# A helical minibinder against a bacterial CBS domain-containing protein

A phenylalanine projects from one helix of the target, a bacterial CBS domain-containing protein, at the edge of a patch of leucines and isoleucines. A 77-residue minibinder covers this site with two helices joined by a loop. The structures and binding outcomes described here all come from computation, and none has been checked by experiment.

Target sequence: MNVLDPVKSIMTTKLITVSTGDKLTAVKEIFDNNRIHHVPVVRYKELVGIISKTDFMHFLRGFNRNQEDRFVNEARMRAYNVEDIMTKGIAKLSPDDRINVALEVFLENRFHAVPVVSENGELEGILTTFDIIKAIAATKVTPEEILESKKQH

Starting binder sequence: SSDSAFSSEDLRLLVRLFRRALEDYANSEDGEFTRDEIAILIKAFRQLRSLLSPNNPDFGKEVKEFSDEVDDLASSQ

Folding the sequences together gives this model.
Amino acid sequence: MNVLDPVKSIMTTKLITVSTGDKLTAVKEIFDNNRIHHVPVVRYKELVGIISKTDFMHFLRGFNRNQEDRFVNEARMRAYNVEDIMTKGIAKLSPDDRINVALEVFLENRFHAVPVVSENGELEGILTTFDIIKAIAATKVTPEEILESKKQH
Amino acid sequence: SSDSAFSSEDLRLLVRLFRRALEDYANSEDGEFTRDEIAILIKAFRQLRSLLSPNNPDFGKEVKEFSDEVDDLASSQ
């Protein structure tokens, strides 16, 4: 990996998304069955919002903090659409933005995931902090680099 | 020779992002890293450490602090 490479080179492209009119039960099922922390919200192909697992769980707990009833939770999840709770006006990257730009976005704004969208606003991927970690792990260290590192120690 | 695909500033940002990722997983609703996730984190740390040491002794302290955090995490498995 090179931090001057485009974000499209390391971003997640096989995405699980929801639509604005979907119910929160669909969101819960996605989080329950997948190890993902963010679900983009689309209308057709256009990115219109995002739901984080943390915010979703806080939203549900806010209804139940003093009393717990699974039927009330299920009723609340059916009463709200995705668009009612999604985060709007979110930071976005373009596919050709460099990875070092994405690093600064994550560190300055405490983001954990940032959608990657085309010029037309169409969702092309999502970049997570763990995508960058995976890219570092996949970086090959040549034998020459290993030898030079050892010589300096 | 220098393989400086990464400036010293880029390496500092990568170290800070690595710490952020560890914090996120430690505080997540999932609670624990999987064995596969830990293997990725350890491998990423090793690659990052190999890039840091030849270029700047100040990074040695940061790498050591991260090494201790990653070793603690790996031993909890």
């Amino acid at each position: 990996m090179n931090v001057l490479d485009p974000v499209k080179s390391i971003m997640t492209t096989k995405l699980i998304t929801v639509s604005t009119g979907d119910k929160l039960t669909a969101v819960k099922e996605i989080f329950d069955n997948n190890r993902i922390h963010h679900v983009p919200v689309v209308r057709y192909k256009e990115l219109v919002g995002i739901i984080s697992k943390t915010d979703f769980m806080h939203f549900l707990r806010g209804f139940n903090r003093n009393q717990e009833d699974r039927f009330v939770n299920e009723a609340r999840m059916r009463a709200y659409n995705v668009e009612d709770i999604m985060t709007k006006g979110i930071a976005k990257l373009s596919p050709d933005d460099r990875i070092n730009v994405a690093l600064e976005v994550f560190l300055e704004n405490r983001f954990h995931a940032v959608p990657v969208v085309s010029e037309n606003g169409e969702l092309e991927g999502i970049l997570t902090t763990f995508d960058i970690i995976k890219a570092i792990a996949a970086t090959k260290v040549t034998p020459e680099e290993i030898l030079e590192s050892k010589k300096q120690h | 020779s220098s393989d400086s695909a990464f400036s010293s500033e880029d390496l500092r940002l990568l170290v800070r992002l690595f710490r952020r990722a560890l914090e996120d997983y430690a505080n997540s609703e999932d609670g624990e890293f999987t064995r596969d996730e830990i293997a990725i984190l350890i491998k990423a740390f090793r690659q990052l450490r190999s890039l840091l040491s030849p270029n700047n002794p100040d990074f040695g302290k940061e790498v050591k602090e991260f090494s201790d955090e990653v070793d603690d995490l790996a031993s909890s498995q």

That phenylalanine is target F130, and the patch includes L103, L107, I132, I133 and I136. Target R35, H37, R110 and H112 form a polar rim. Every replacement is made in the binder, and each mutant is built from and compared with the parent, the best design up to that point.

## The loops and the first helix

Y25I + D30A leaves predicted binding about the same, and the starting design remains the parent. In the first helix, Y25 rests on target F130, while D30 in the connecting loop forms a hydrogen bond with target H37 and a salt bridge with K53. Neither new side chain keeps a steady contact. The pose shifts and binder F18 reaches target I136, so other contacts may compensate.

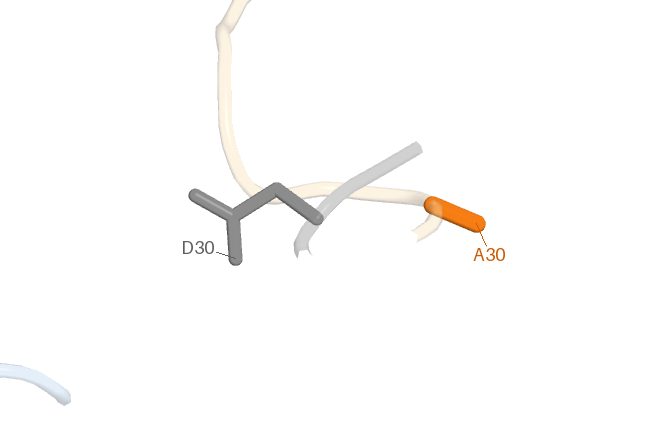
D30A, with the old binder laid onto the new pose, the old side chain gray and the new one orange; target residues, blue in these close-ups, are too distant to appear. Here and below, any dashes link polar atoms that lie close in one sampled model; the text goes by what most predictions agree on, which may be fewer bonds.

The mutant F6W + F18A is predicted to bind more tightly and becomes the parent. In the N-terminal loop, F6 touches target M1 and V3, whereas tryptophan reaches I136 and T139 and hydrogen-bonds to the M1 backbone. Its larger ring and NH group plausibly suit a site offering both nonpolar surface and exposed backbone. In the first helix, A18 gives up most of the phenylalanine's contact with target I133. The two contributions cannot be separated here.

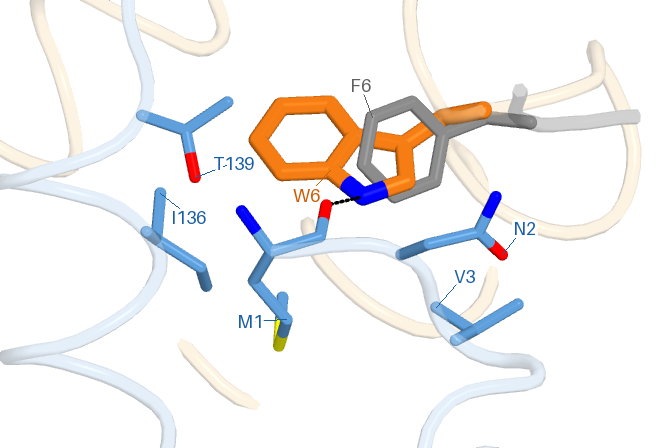
F6W beside target M1, N2, V3, I136 and T139.

With D10E + L14M + A18E, all in the first helix, predicted binding hardly changes and the parent is kept. E10 preserves the aspartate's contact with target V3. M14 retains the leucine's hold on target I136 but trades V3 and L103 for M1. E18 lies against target I133, presumably through its methylene groups. A flexible nonpolar chain thus appears acceptable at position 14.

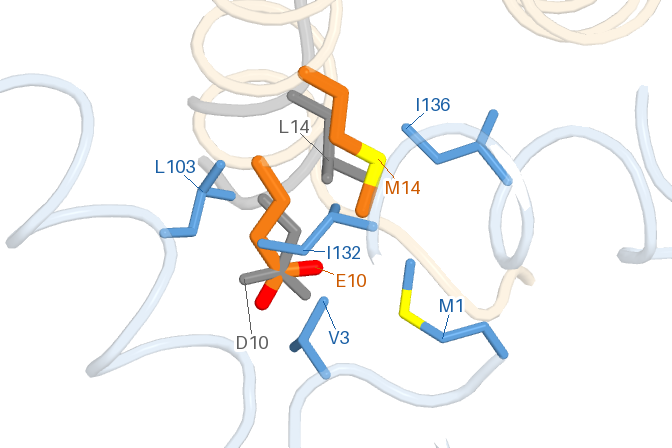
L14M and D10E with target M1, V3, L103, I132 and I136.

For D10M + L14M + R20E, predicted binding is much weaker. M10 moves from target V3 to N100 and L103, and M14 keeps only I136. Farther along the helix, the parent's R20 hydrogen-bonds to the backbone of target F106, N109 and F111, despite the nearby positive charge of R110. Glutamate cannot donate those bonds and merely grazes target H112. The pose shifts, and W6 loses its hydrogen bond. Since L14M is tolerated in the preceding mutant, D10M, R20E or the combination is the likelier cause.

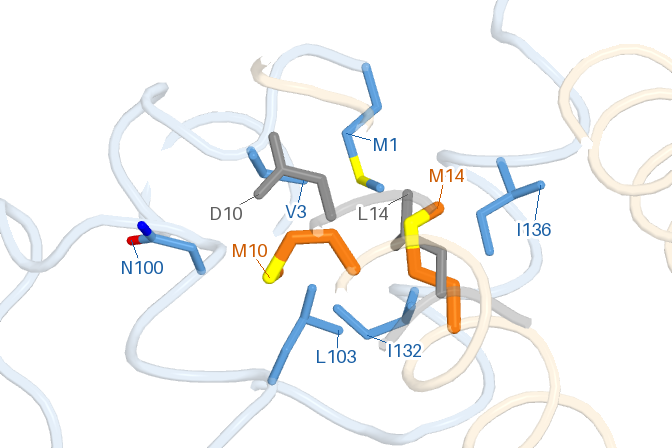
L14M and D10M among target M1, V3, N100, L103, I132 and I136.

A18F + E29R is predicted to bind more weakly than the parent. The restored phenylalanine contacts target I133 and I136, but W6 loses both I136 and its bond to the M1 backbone. The two rings may compete for I136. However, the loop residue E29 also reverses charge and loses its faint contact with target R61, which could contribute.

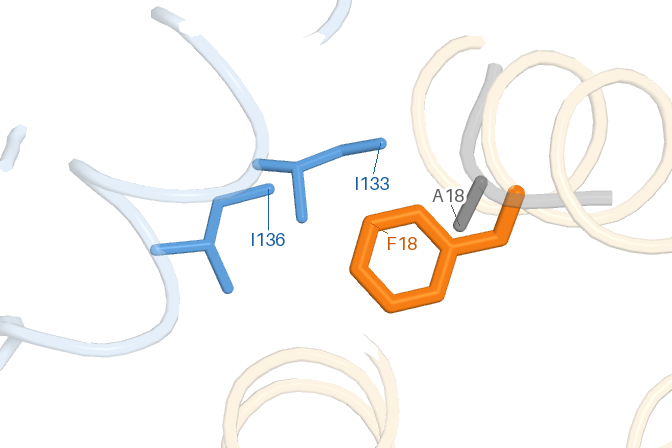
A18F next to target I133 and I136.

Predicted binding is essentially unchanged by R16L + E32M + F33W, so these are not carried forward. L16 leans on target L107 as the arginine does. In the connecting loop, M32 keeps the glutamate's contact with target H37 and its hydrogen bond to R35, which uses the binder's backbone and so needs no particular side chain. W33 reaches target F130, where F33 only brushes R35, without evident benefit.

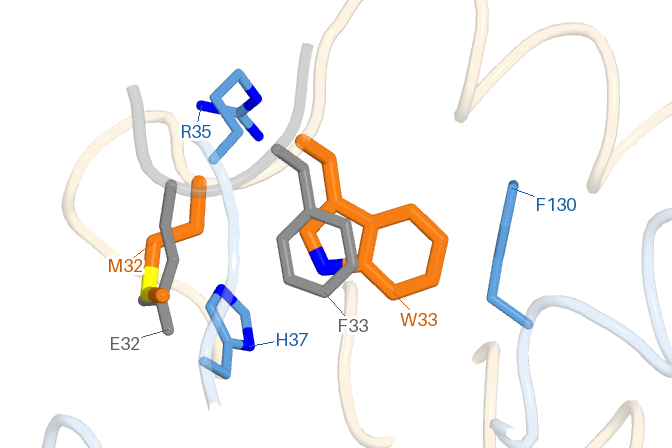
E32M and F33W near target R35, H37 and F130.

L17H + A18V + L51D makes predicted binding far weaker, and no reliable pose emerges. In the parent, L17 sits among target L103, T129 and I132, while L51 in the second helix touches target V141. Placing polar or charged groups against these largely nonpolar surfaces is probably costly. The effect of valine at position 18, where alanine scarcely meets the target, is unknown.

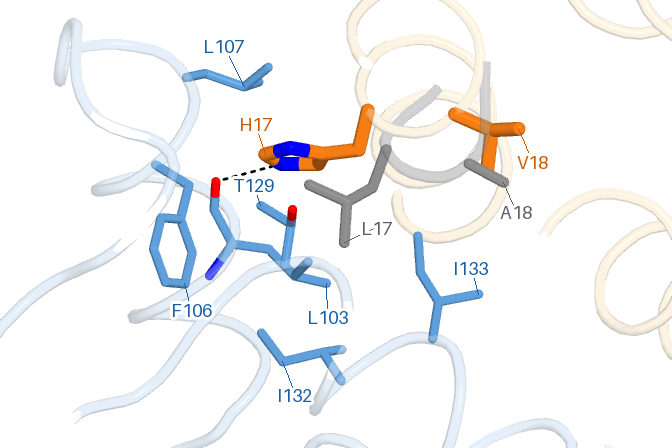
L17H and A18V with target L103, F106, L107, T129, I132 and I133.

## The edges of the site

The mutant S2P + Q47R is predicted to bind about as well as the parent, which stays in place. Position 2, near the binder's N-terminus, has no lasting contact as either serine or proline. In the second helix, Q47 hydrogen-bonds to the backbone of target T139, whereas arginine lies along T139 and V141. Contact through its long side chain may offset the lost bond.

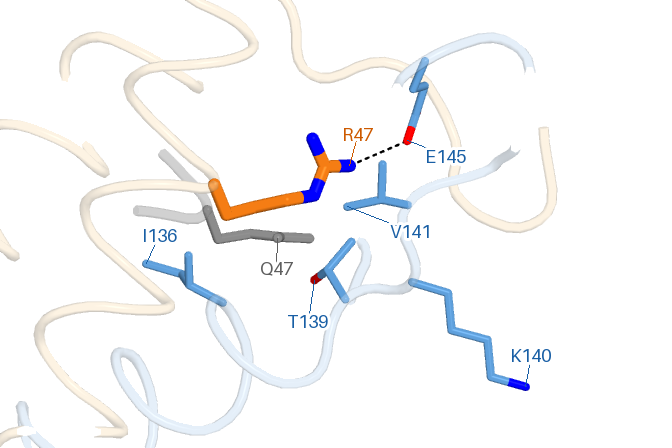
Q47R beside target I136, T139, K140, V141 and E145.

R20L + K43E likewise has little effect on predicted binding and is set aside. Leucine gives up the arginine's backbone hydrogen bonds but fits against target F106, R110, H112 and T129, and it removes a positive charge from beside R110. These effects may balance, suggesting that the hydrogen bonds are dispensable if good packing replaces them. In the second helix, E43 touches target A137 just as lysine does.

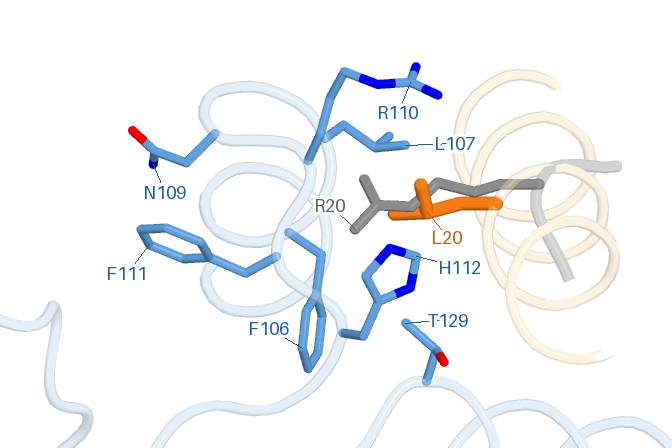
R20L among target F106, L107, N109, R110, F111, H112 and T129.

After D3V + S4E + N55A, predicted binding is again level with that of the parent, which is retained. Binder positions 3 and 4 originally skim target E145 and V141. The new valine meets target K140, and the glutamate hydrogen-bonds to target N2. Loop position 55 stays clear of the target either way. Contacts from a presumably mobile terminus seem to add little.

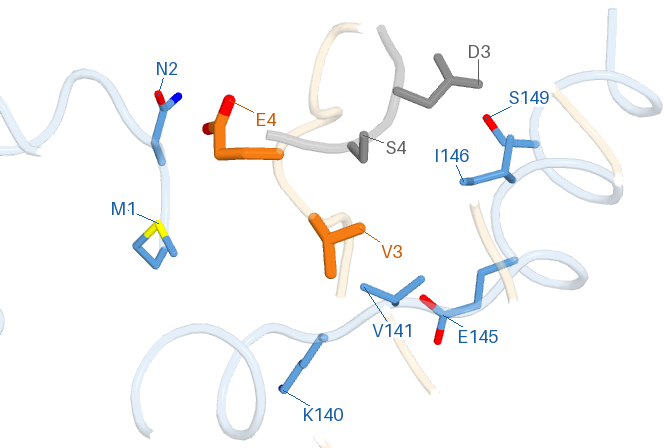
S4E and D3V with target M1, N2, K140, V141, E145, I146 and S149.

S4I + A18W + Q47N neither strengthens nor weakens predicted binding appreciably, and the parent stands. I4 loses the serine's slight contact with target V141. The shorter amide of N47 keeps the bond to the target T139 backbone, adds bonds to the I136 and A137 backbone, and touches V141. W18 rests on target I133 without engaging I136, so bulk alone is apparently not a problem at position 18.

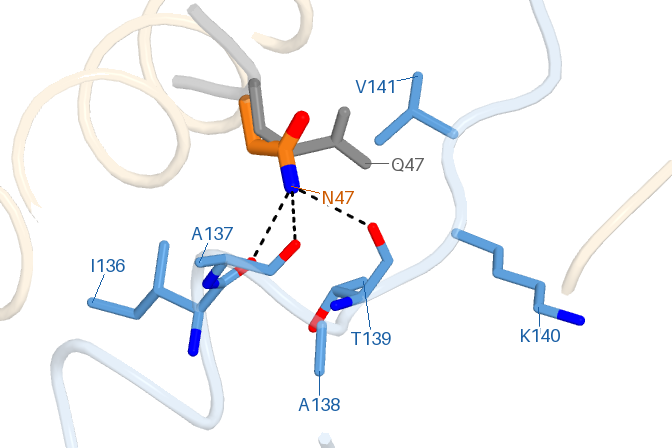
Q47N alongside target I136, A137, A138, T139, K140 and V141.

## The helical faces over the nonpolar patch

L14W + E37Y is predicted to bind far more weakly. L14 spans target V3, L103 and I136, whereas tryptophan contacts I133 and I136. Early in the second helix, E37 touches target F130, and tyrosine extends this to I133 and T129, hydrogen-bonding to the latter. The pose shifts, with W6 leaving target T139 and L17 leaving I132. One or both rings may be too large to fit without displacing their neighbors.

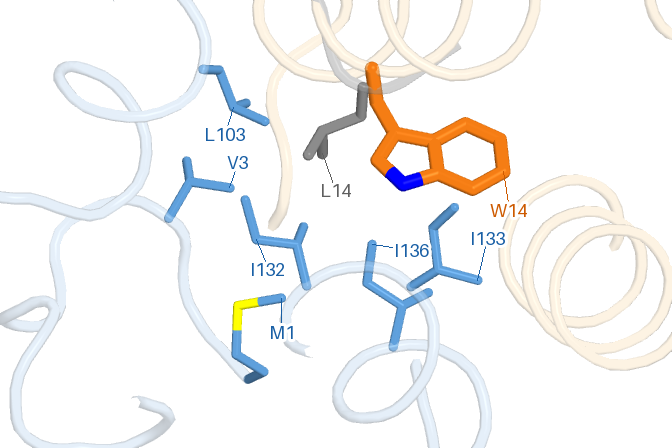
L14W with target M1, V3, L103, I132, I133 and I136.

Predicted binding also falls steeply with L17K + R20T + Q47S, for which no trustworthy pose is found. Lysine brings a charge to the leucine's seat among target L103, T129 and I132. Threonine and serine are probably too short to reproduce the bonds that R20 and Q47 make to the target backbone. Together with the L17H mutant, this suggests that position 17 needs a nonpolar side chain, although neither mutant isolates it.

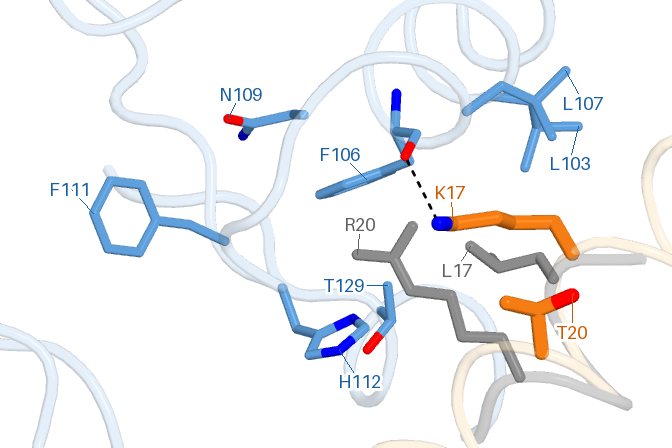
L17K and R20T near target L103, F106, L107, N109, F111, H112 and T129.

The combination A18M + K43L + A44R gives much weaker predicted binding. M18, like alanine, hardly reaches target I133, and L43 loses the lysine's contact with target A137. In the second helix, A44 nestles against target I133, I136 and A137, of which arginine retains only A137. The pose shifts, and W6 loses its hydrogen bond. A long, charged chain at so close an approach is the most plausible cause.

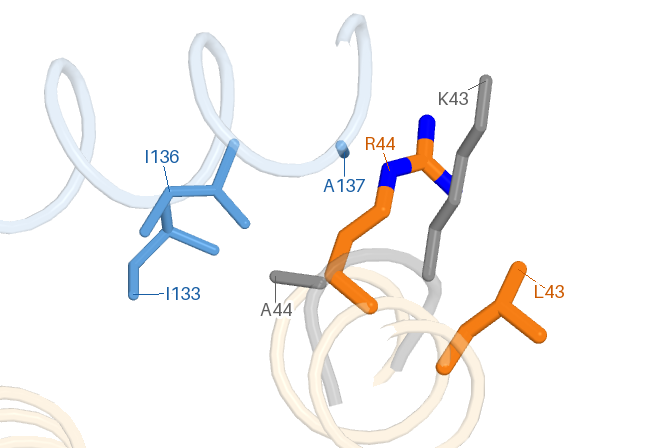
A44R and K43L against target I133, I136 and A137.

D3Q + R20H + A44I is predicted to bind much more weakly too, and cannot be placed on the target with confidence. The parent's D3 is peripheral, only just meeting target E145. Histidine may lack the reach of R20 toward the target backbone around F106, and branched isoleucine may crowd the space that A44 occupies beside target I133, I136 and A137. Because isoleucine is nonpolar, size may matter at position 44 independently of charge.

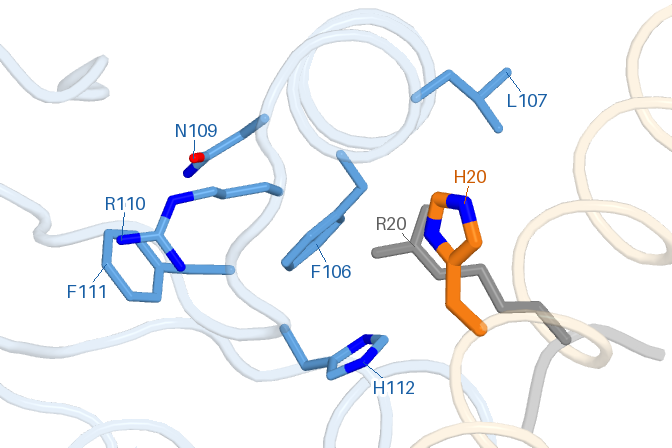
R20H beside target F106, L107, N109, R110, F111 and H112.

## The second helix and the polar rim

With D36E + E37D + K43P, predicted binding is stronger, and this mutant becomes the parent. D36 has no steady contact, but the longer glutamate forms a salt bridge with target R35. D37 stays on target F130, while P43 largely withdraws from A137. The pose shifts: W6 gains target V141, L11 meets I146, and S8 hydrogen-bonds to the I146 backbone, although D24 loses its bond to H112. Proline may alter the helix enough to favor this arrangement, but no single replacement can be credited.

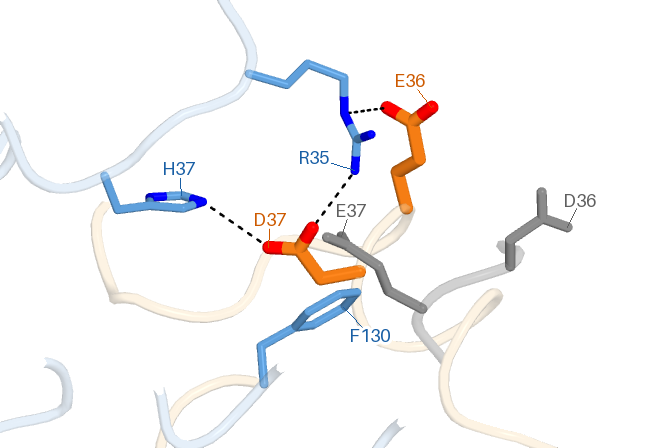
E37D and D36E with target R35, H37 and F130.

Against this parent, A18F + G31E is predicted to bind far more weakly. In the connecting loop, E31 only grazes target H37, as glycine does, and T54, though replacing glycine may restrict the backbone. F18 again extends across target I133 and I136, while W6 loses I136 and T139 and S8 loses its bond to I146. The recurrence supports competition between the two rings, without excluding an effect of G31E.

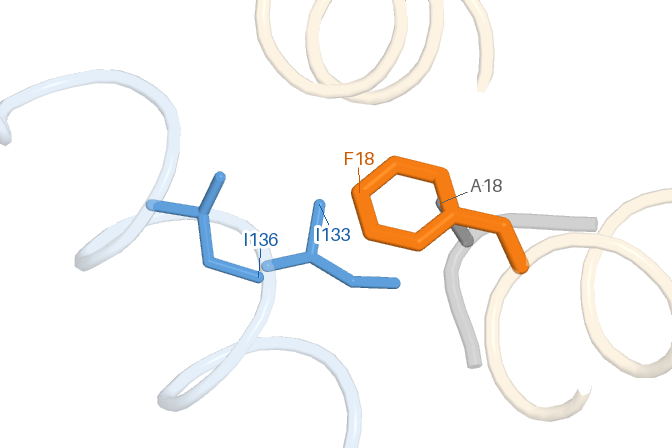
A18F facing target I133 and I136.

R20L + D24P + P54L yields weaker predicted binding and is not adopted. L20 exchanges the arginine's bonds to the target F106 and N109 backbone for contact with F106, R110 and H112, plus a bond from its own backbone to H112. P24 sits closer against target H112 than aspartate does, and L54 gives a previously free loop position contact with target P143. However, S8 and L11 both lose target I146. As R20L is tolerated in the earlier parent, a proline in the first helix or altered geometry at position 54 may be responsible.

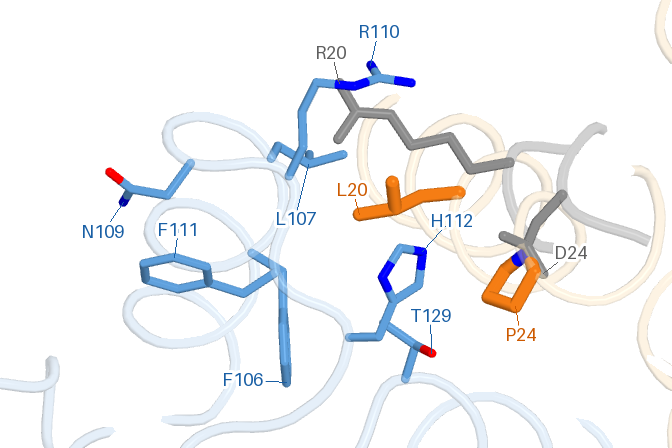
R20L and D24P among target F106, L107, N109, R110, F111, H112 and T129.

## What the target asks of a binder

The best design carries F6W + F18A + D36E + E37D + K43P. Its modelled interface is confident, and it is predicted to bind far more tightly than the starting design.

Final binder sequence: SSDSAWSSEDLRLLVRLARRALEDYANSEDGEFTREDIAILIPAFRQLRSLLSPNNPDFGKEVKEFSDEVDDLASSQ

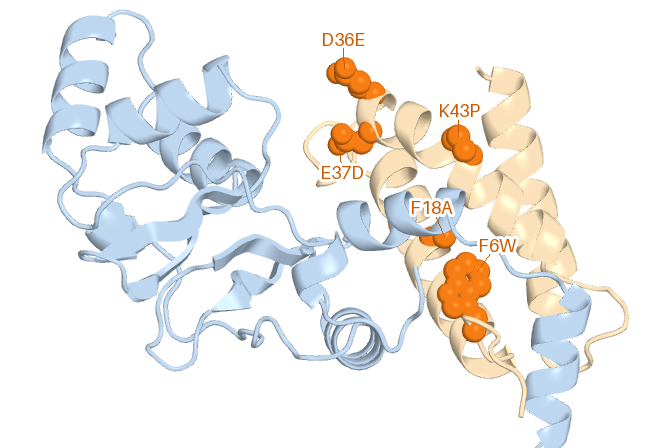
The final complex, with the target pale blue, the binder pale orange and the side chains that differ from the start shown as orange spheres.

The predictions favor a nonpolar core over target L103, L107, I133 and I136, supplied by binder L13, L14, L17, L41, A44 and L48. Position 17 appears to need a hydrophobic chain, position 14 leucine or methionine, and position 44 a very small residue. Binder F33, D37, I40 and L41 surround target F130. At the other end, the predictions favor tryptophan at position 6, bonded to the target M1 backbone and paired with alanine at 18, while L11 and L51 cover target I146.

At the rim, the favored design places E36 against target R35 and uses R20 and Q47 to bond to the target backbone. Leucine can serve at position 20, and asparagine or arginine at 47.

Because replacements occur in groups, the cautions remain inferences. The predictions disfavor polar residues at 17 and 51, bulk at 44, large rings at 14 and 37 together, and phenylalanine at 18 alongside W6. Mutants with glutamate, threonine or histidine at 20 also fare poorly. Above all, the models discourage new contacts that come at the cost of dislodging W6, L17 or the binder's hold on target I146.